# Designing a minibinder against an archaeal synthase

The site on archaeal 2-amino-3,7-dideoxy-D-threo-hept-6-ulosonate synthase poses a mixed chemical problem. Much of it is loop, with acidic and basic side chains lying among exposed backbone and nonpolar patches. A binder must cover the nonpolar surface while giving partners to the polar groups it hides from water. Every structure and outcome here is computed, not measured.

Target sequence: MAKSDLLNKIINPKTGRTLIVPMDHGIGMGPIKGLENMTDTIDKMAKGGANAVLFHKGIAKHCMKGRKDVAMIIHLSASTSVSVDPNAKVLICTPEEAKALGATAVSVHINIGSLTEQQQLKDLGWVSGECERLGLPLLAMMYVRGPNIKDPKEHVALAARTAFEAGADIIKVSYTGSIESFKKVTGGVDVPVVIAGGDKVSERESLQLVKDALAAGAAGVCMGRNAFQSDNPTKTVRAVAKIIHENASVEEALQ

Starting binder, 63 residues: GKEDIERAVEEVYTQGQGKVKDRKGEEWKGVLMDDVPVLHRLSDLLIFDSRKELREYLLKNFA

A model of the two together, with the target as the first chain:
């Protein structure tokens, strides 16, 4: 299957947009609220209309249960909250292994500004090369944090551009706080950009963030806890999907 | 104190991690796992919804 066909399973070709639900928190934090039963949570995200779900290879192997109604992104990076340096992401899976498990795409996490940025960039370059060889889409999850970072928002455009130049097909970054500032981020790359969901907030606040992201030129969102920890996760995902794919207002989506 | 708490919260959100002492002088580690603030010490792992919740918890229980 060509890489463009795999991308179309994630990025809706009619809208050019996507709703990705990252569910990769367990490797670093254990079975947090909403992720205790991954098979159940995956089902809720799929029924709500998420384009893709995202998690590590163990979840792919044991909890996907052969379902095909949602695209699967296998996340290759890991660290734990109890590490001496939780910013030091390492690879725990290869693109070839992920492809063998049926991944539609792979993802990596890069902490720009971290003490191990050099190794993480080396990993990004290697994964990008393997993805090109294998015909797999690459989602780069780019964060800004490290001992010399004073304001992470000021470096989001740099982080996105780094991922683009390294060969990422989709880029996830944090929102910068305004449509004007985020347009500088989306305007600096030629591939789809999705925003991270950020802090857990109210459903209305989440939906407004989705509207603002689209207005800023994002192709959608990569929304985790605001989806799977909401009071009704399937309904929340459906509401977000209406905004992303049907241009619903926040009020229409809340109905 | 309050200054130490504000510094720790800022470090978590800028550096991805920071340290803070509780009222008994025991050291806790704050960590930003992706977008999720976490406070860790030995057998305790506290997960917060937001920067605001982390800050309020520290001010209430560690100041």
């Amino acid at each position: 299957m060509a890489k463009s066909d795999l991308l179309n399973k994630i990025i809706n070709p009619k809208t050019g947009r996507t709703l990705i639900v990252p569910m990769d928190h367990g490797i670093g934090m254990g079975p947090i609220k909403g992720l205790e039963n991954m098979t159940d949570t995956i089902d809720k995200m799929a029924k709500g209309g998420a384009n893709a779900v995202l998690f590590h290879k163990g979840i792919a192997k044991h909890c996907m249960k052969g379902r095909k109604d949602v695209a699967m992104i296998i996340h290759l990076s890991a660290s734990t909250s109890v590490s001496v340096d939780p910013n030091a992401k390492v690879l725990i899976c290869t693109p070839e292994e992920a492809k063998a498990l049926g991944a539609t795409a792979v993802s990596v996490h890069i902490n720009i500004g971290s003490l191990t940025e050099q190794q993480q960039l080396k990993d990004l370059g290697w994964v990008s090369g393997e993805c090109e060889r294998l015909g797999l889409p690459l989602l780069a999850m780019m964060y800004v944090r490290g001992p010399n970072i004073k304001d992470p928002k000021e470096h989001v455009a740099l982080a996105a551009r780094t991922a683009f130049e390294a060969g990422a097909d989709i880029i996830k970054v944090s929102y910068t706080g305004s449509i004007e500032s985020f347009k500088k981020v989306t305007g600096g790359v030629d591939v789809p950009v999705v925003i991270a969901g950020g802090d857990k907030v109210s459903e209305r606040e989440s939906l407004q963030l989705v509207k603002d992201a689209l207005a800023a030129g994002a192709a959608g969102v990569c929304m985790g806890r605001n989806a799977f920890q909401s009071d009704n996760p399937t309904k929340t995902v459906r509401a977000v999907a209406k905004i992303i794919h049907e241009n619903a207002s926040v009020e229409e989506a809340l109905q | 104190g309050k200054e130490d708490i504000e510094r720790a919260v800022e470090e978590v959100y800028t550096q991805g991690q920071g340290k803070v002492k509780d009222r008994k002088g025991e050291e806790w580690k704050g960590v930003l796992m992706d977008d999720v603030p976490v406070l860790h010490r030995l057998s305790d792992l506290l997960i917060f919804d937001s920067r605001k919740e982390l800050r309020e918890y520290l001010l209430k229980n560690f100041a």

Each round makes replacements in the template, the best design so far, and is judged against it. Replaced residues always belong to the binder.

## The central strands and the first helix

In round 1, replacing Leu32 with Val and His40 with Leu makes predicted binding far worse. In the template, Leu32 on strand 2 lies against target Arg145 and hydrogen-bonds to it through the backbone, while His40 on strand 3 rests on target Val82. The variant has no reliable pose, so the damage cannot be traced to either change.

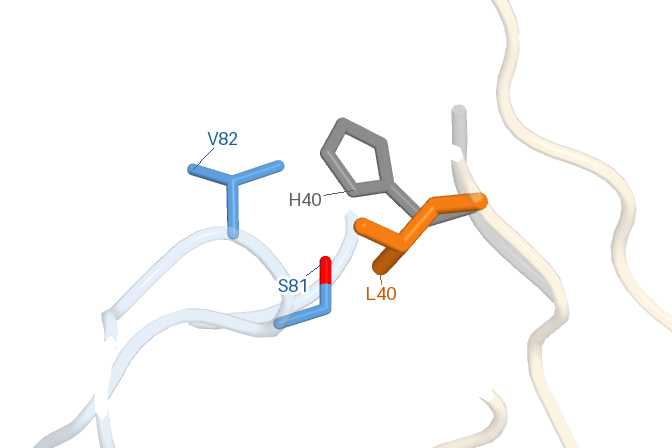
His40 to Leu near target Ser81 and Val82, with the old side chain gray, the new one orange and target residues blue. Each close-up shows one of several predicted models, with close polar atoms joined by dashes; some don't hold up in repeat predictions, and the text doesn't count them.

Round 2 introduces Tyr13 to Ile and Gln17 to Met, which together tighten modelled binding. On helix 1, position 13 gives up a hydrogen bond to target Asp199 and only grazes target Pro152. On strand 1, position 17 trades its hydrogen bond to target Asp85 for packing against that residue. Elsewhere, binder Asp35 gains a hydrogen bond to target Tyr143, and binder Arg51 a salt bridge to Asp199, which may repay the lost bonds. This variant becomes the template.

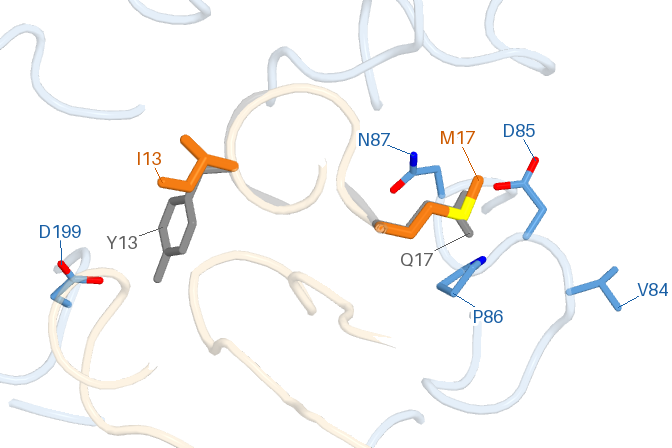
Gln17 to Met and Tyr13 to Ile, with target Asp85, Pro86 and Asp199.

Carrying Gln15 to Asn, Met17 to Trp, Lys29 to Met and Val36 to Ala, the round 3 binder is expected to bind far worse than the template. The old residues meet the target at Gly146 and Pro147, at Asp85, at the Ser83 and Val84 backbone, and at Met29 and Arg225, respectively. Shortening positions 15 and 36 could remove packing, but no dependable pose emerges to check this.

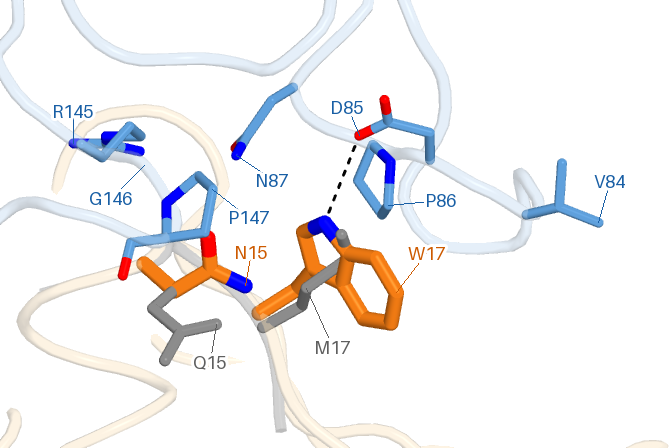
Gln15 to Asn and Met17 to Trp, beside target Val84 to Asn87 and Arg145 to Pro147.

Following Asp35 to Glu and His40 to Met in round 4, the binder is predicted to hold the target far less tightly. Asp35, in the loop between strands 2 and 3, hydrogen-bonds to target Tyr143 and the Gly198 backbone. Glu keeps the charge but may reach too far, and Met cannot reproduce the His40 hydrogen bond to the backbone of target Ser81. Both explanations are tentative, since the variant's placement is uncertain.

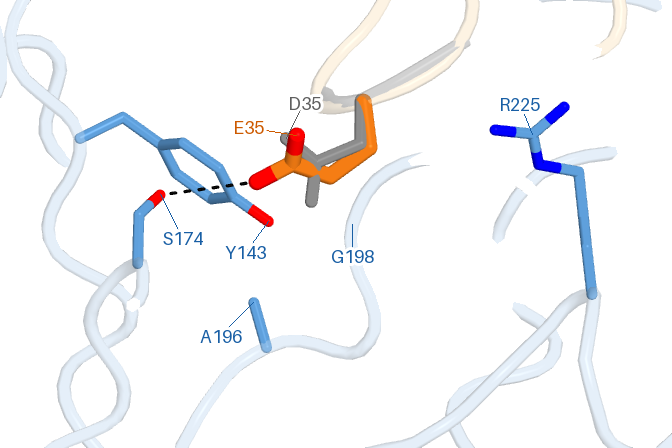
Asp35 to Glu among target Tyr143, Gly198 and Arg225.

## The Arg225 side and the Asp85 loop

Round 5, Val36 to Thr with Ile47 to Leu, is a predicted regression from the template. Thr36 on strand 3 still packs against target Met29 and Arg225, and adds a hydrogen bond to the arginine. Leu47 on strand 4 covers target Met29 and Ile32, as Ile did. These contacts do not explain the decline.

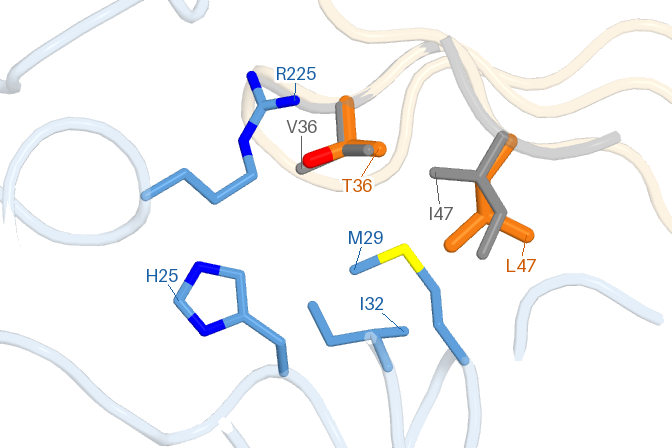
Val36 to Thr and Ile47 to Leu, with target Met29, Ile32 and Arg225.

With Met17 to Tyr and Val36 to Thr in round 6, computed binding appears enhanced. Tyr17 spreads across target Asp85, Pro86 and Asn87, where Met covered only Asp85. Thr36 again bonds to target Arg225, although binder Asp34 loses its hydrogen bond to target His109. Thr36 also appears in the weaker round 5 design, so the ring's broader packing is a plausible, though unisolated, source of the gain. Both replacements enter the template.

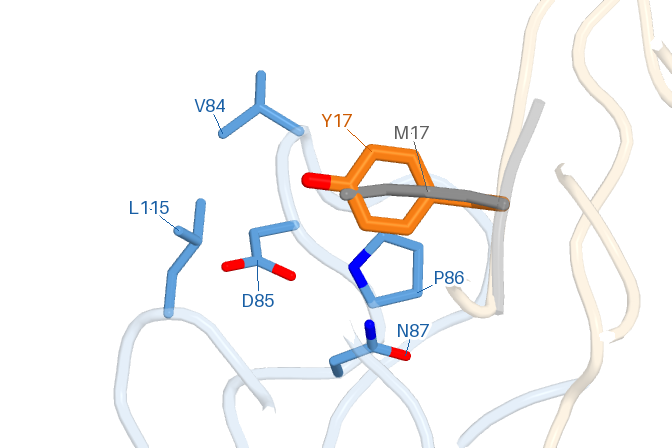
Met17 to Tyr against target Asp85, Pro86 and Asn87.

In round 7, Glu10 to Met, Gln15 to Tyr, Gly16 to Ala and Tyr17 to Phe make the binder much worse in prediction. Glu10 and Gly16 only skim the target, whereas Gln15 lies on target Gly146 and Pro147, and Tyr17 on the Asp85 loop. Added bulk at 15 and 16 may crowd this turn, but the model finds no trustworthy pose.

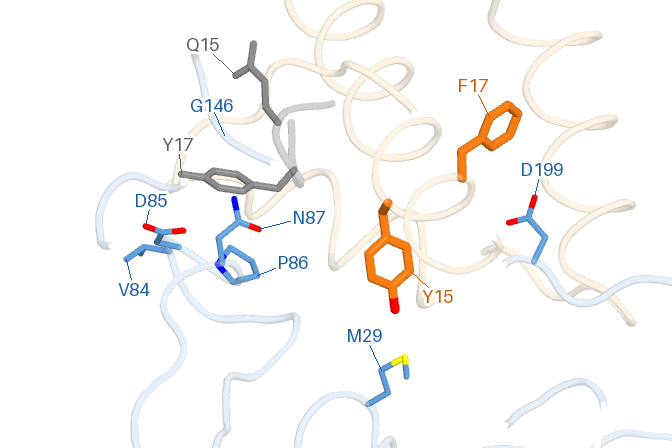
Tyr17 to Phe and Gln15 to Tyr, laid onto the earlier design's pose near target Asp85, Pro86, Asn87 and Gly146.

Introduced in round 8, Leu32 to Glu and Met33 to Gln greatly loosen modelled binding. Leu32 lies along target Arg145, and Met33 nestles among target Gly28, Met29, Thr80 and Ser81. Polar groups are costly to bury without good partners, which may be the trouble on strand 2, though no convincing complex is available to inspect.

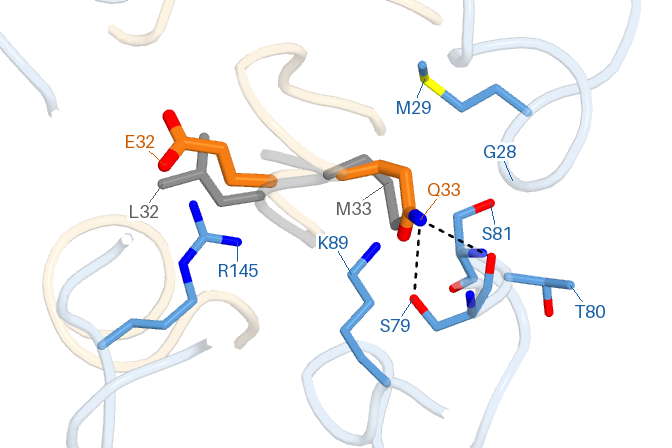
Met33 to Gln and Leu32 to Glu, with target Gly28, Met29, Thr80, Ser81 and Arg145.

Carrying Glu10 to Lys, Thr36 to Asp, Val38 to Ile and His40 to Thr, the round 9 binder is predicted to bind worse than the template. Position 10 remains marginal. Asp36 gains a salt bridge to target Arg225 and a hydrogen bond to target His25, but the backbones of binder Asp35 and Asp49 lose their bonds to that arginine. Ile38 shifts from target Met29 to Ser81, and Thr40 loses the histidine's bond to Ser81. The new charge pair apparently cannot offset these losses.

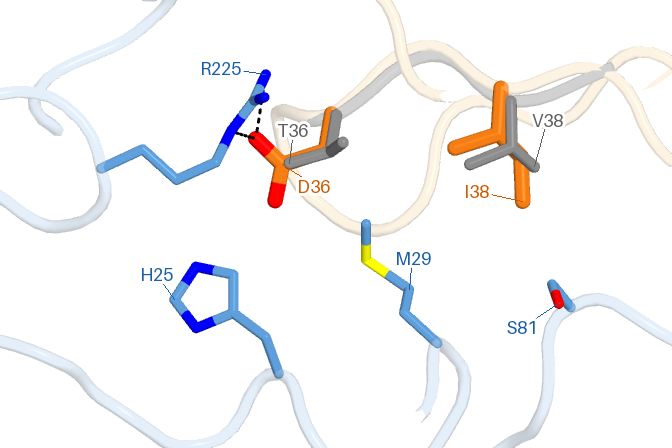
Thr36 to Asp and Val38 to Ile, near target His25, Met29, Ser81 and Arg225.

## The Lys89 pocket and its rim

After Gly16 to Phe, Val31 to Ala, Asp34 to Asn and Arg51 to Lys in round 10, the binder is expected to bind far less tightly. In the template, Asp34 forms a salt bridge with target Lys89 despite the nearby like charge of target Asp24, and neutral Asn cannot do the same. Val31 rests on target Pro86, Arg51 pairs with target Asp199, and Gly16 lies close to target Asn87. Lacking a credible pose, the variant singles out none of these.

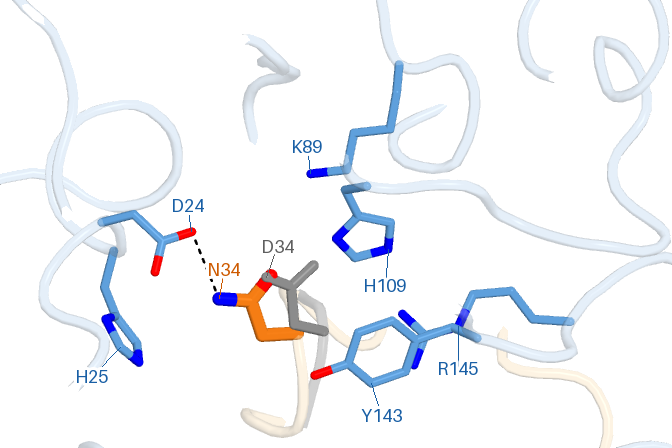
Asp34 to Asn among target Asp24, Lys89, His109 and Tyr143.

Round 11, Glu10 to Arg with Tyr17 to Arg, is a large computed step backward. Arg10 makes no lasting contact. Arg17 forms a salt bridge with target Asp85 and bonds to the target's Val84 backbone, but the ring's packing is gone. Binder Lys29 also loses its hold on Val84 and on target Pro86. An exposed charge pair seems a poor substitute for covering this loop.

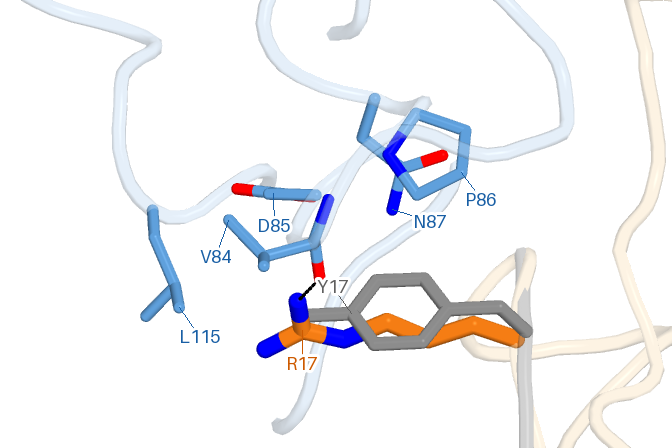
Tyr17 to Arg beside target Val84, Asp85 and Pro86.

With Thr14 to Ser, Tyr17 to Lys, Gly18 to Ala and Thr36 to Ile in round 12, predicted binding appears diminished. Ser14 keeps the backbone bond to target Gly146 and adds contact with target Ile149 and Pro152, while Ala18 stays off the interface. Lys17, like Arg, swaps packing for a salt bridge with target Asp85. Ile36 reaches target His25 but cannot hydrogen-bond to target Arg225 as Thr does. The changes at 17 and 36 are the likelier costs.

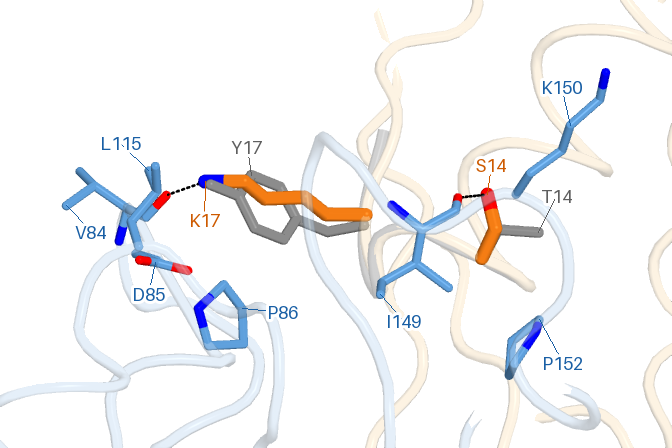
Thr14 to Ser and Tyr17 to Lys, with target Val84, Asp85, Ile149 and Pro152.

In round 13, Leu32 to Tyr, Asp34 to Glu, His40 to Leu and Ser50 to Asn make modelled binding far worse. Tyr32 bonds to target Asp199 but stops packing on target Arg145. Glu34 keeps the bridge to target Lys89, yet moves from His109 and Tyr143 toward His25 and Met29 on the target and loses its backbone bond to Arg145. Leu40 drops the bond to target Ser81, while Asn50 adds one to the backbone of target Lys200. Charge alone seems insufficient if the fit around it changes.

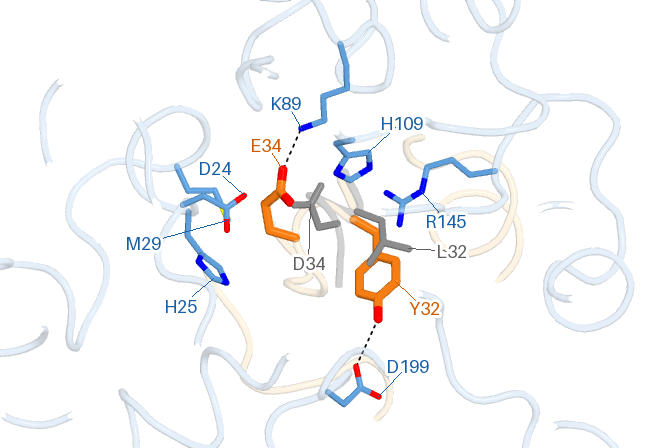
Asp34 to Glu and Leu32 to Tyr, with target Lys89, His109, Arg145 and Asp199.

## The edges of the interface

Built into the template in round 14, Ile13 to Tyr, Lys29 to Met, Leu42 to Gly and Leu46 to Glu tighten predicted binding. Tyr13 brushes target Pro152 and Asp199, and positions 42 and 46 make no steady contact. Binder Met29 keeps the packing on target Pro86 but gives up lysine's bonds to the target backbone. Binder Asp34 and Asp35 regain hydrogen bonds to target His109 and Gly198, while binder Arg51 loses its salt bridge. Better seating of the aspartates may explain the gain, and all four replacements are kept.

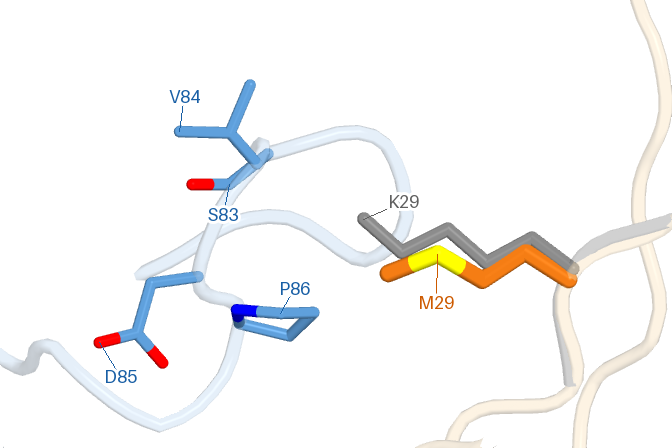
Binder Lys29 to Met beside target Ser83, Val84 and Pro86.

Carrying Tyr13 to Met, Gln15 to Asp, Asp35 to Thr and Asp49 to Glu, the round 15 binder is computed to bind far worse. Met13 remains peripheral, and Asp15 no longer covers target Pro147. Thr35 still packs against target Tyr143 and Gly198 but hydrogen-bonds to neither, and Glu49 loses the backbone bond to target Arg225. Together with round 4, this suggests that position 35 needs both the reach and the carboxylate of Asp.

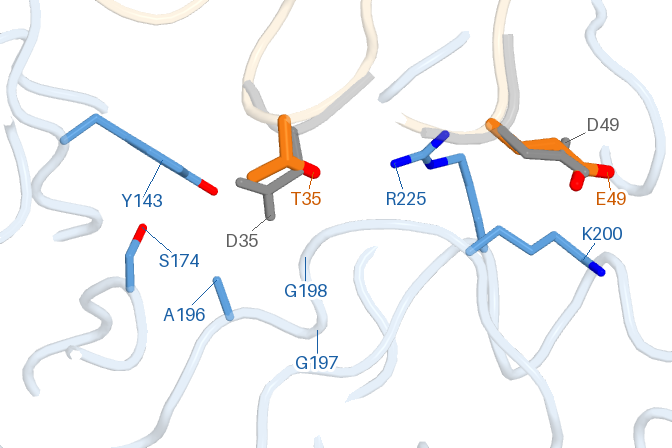
Asp35 to Thr and Asp49 to Glu, with target Tyr143, Gly198, Lys200 and Arg225.

Following Lys2 to Arg, Gly18 to Ala, Leu45 to Met and Arg51 to Leu in round 16, the binder is expected to bind more tightly. Positions 2 and 18 stay clear of the target, and Met45, like Leu, just reaches target Met29 and Ser81. Leu51 lets go of target Asp199, while binder Tyr13 settles onto target Pro152. The contacts explain little here, and the benefit may lie within the binder's own fold. This becomes the template.

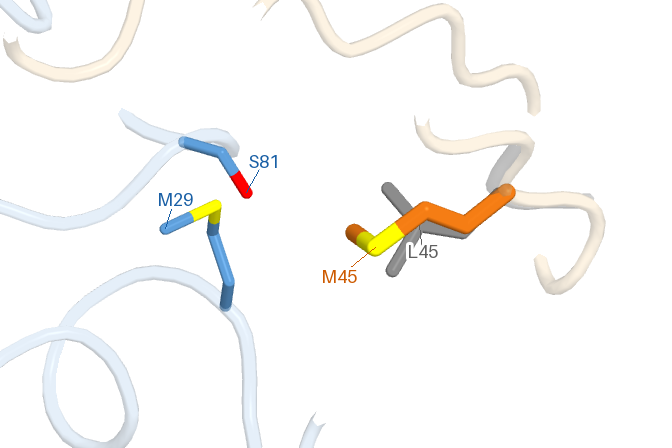
Leu45 to Met near target Met29 and Ser81.

Round 17, Tyr13 to Lys with Val38 to Ile, leaves predicted binding about level with the template, which stays. Lys13 touches target Pro152 more lightly than Tyr does, and Ile38 rests on target Met29 just as Val does. Both positions seem to allow some latitude.

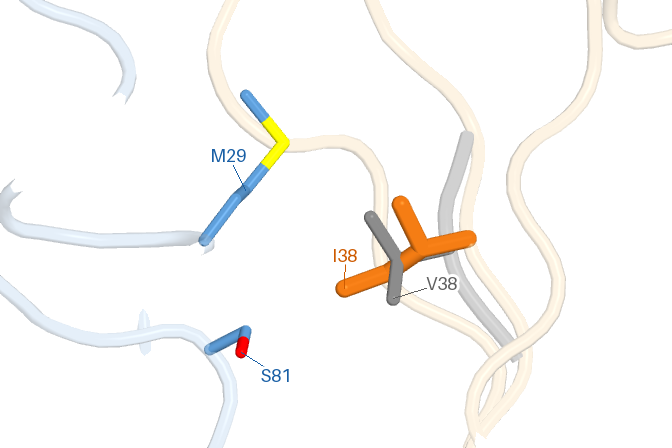
Val38 to Ile near target Met29 and Ser81.

## The complete interface

The best design comes from round 16 and carries the replacements of rounds 2, 6, 14 and 16, with position 13 back at Tyr. It is predicted to bind far better than the start, and its interface is modelled with confidence.

Final binder: GREDIERAVEEVYTQGYAKVKDRKGEEWMGVLMDDTPVLHRGSDMEIFDSLKELREYLLKNFA

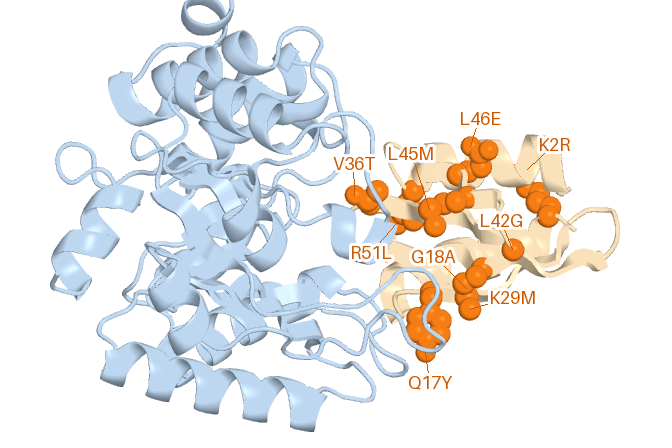
The whole final complex, with the target pale blue, the binder pale orange and side chains that differ from the start as orange spheres.

## What this target wants

The predictions favor a short acidic loop at the center, although every round changes several residues and single-position preferences remain inferences. Binder Asp34 pairs with target Lys89 and His109, and binder Asp35 with target Tyr143. Before that loop, nonpolar Val31, Leu32 and Met33 cover the target's Pro86, Arg145 and the patch around Met29. After it, Thr36 offers target Arg225 both packing and a hydroxyl, and His40 bonds to the target's Ser81 backbone.

At the rim, the predictions favor Tyr17 lying across the target's Asp85 loop. They also retain backbone hydrogen bonds from binder positions 14, 15, 48 and 49 to target Gly146, Asn87, Arg225 and Lys200. Positions 13 and 38 look more tolerant, and neither Lys29 nor Arg51 is needed.

The changes to avoid, by these predictions, are lengthening or neutralizing the central aspartates, making positions 32 and 33 polar, replacing His40, and trading packing or backbone bonds for a new salt bridge at 17 or 36.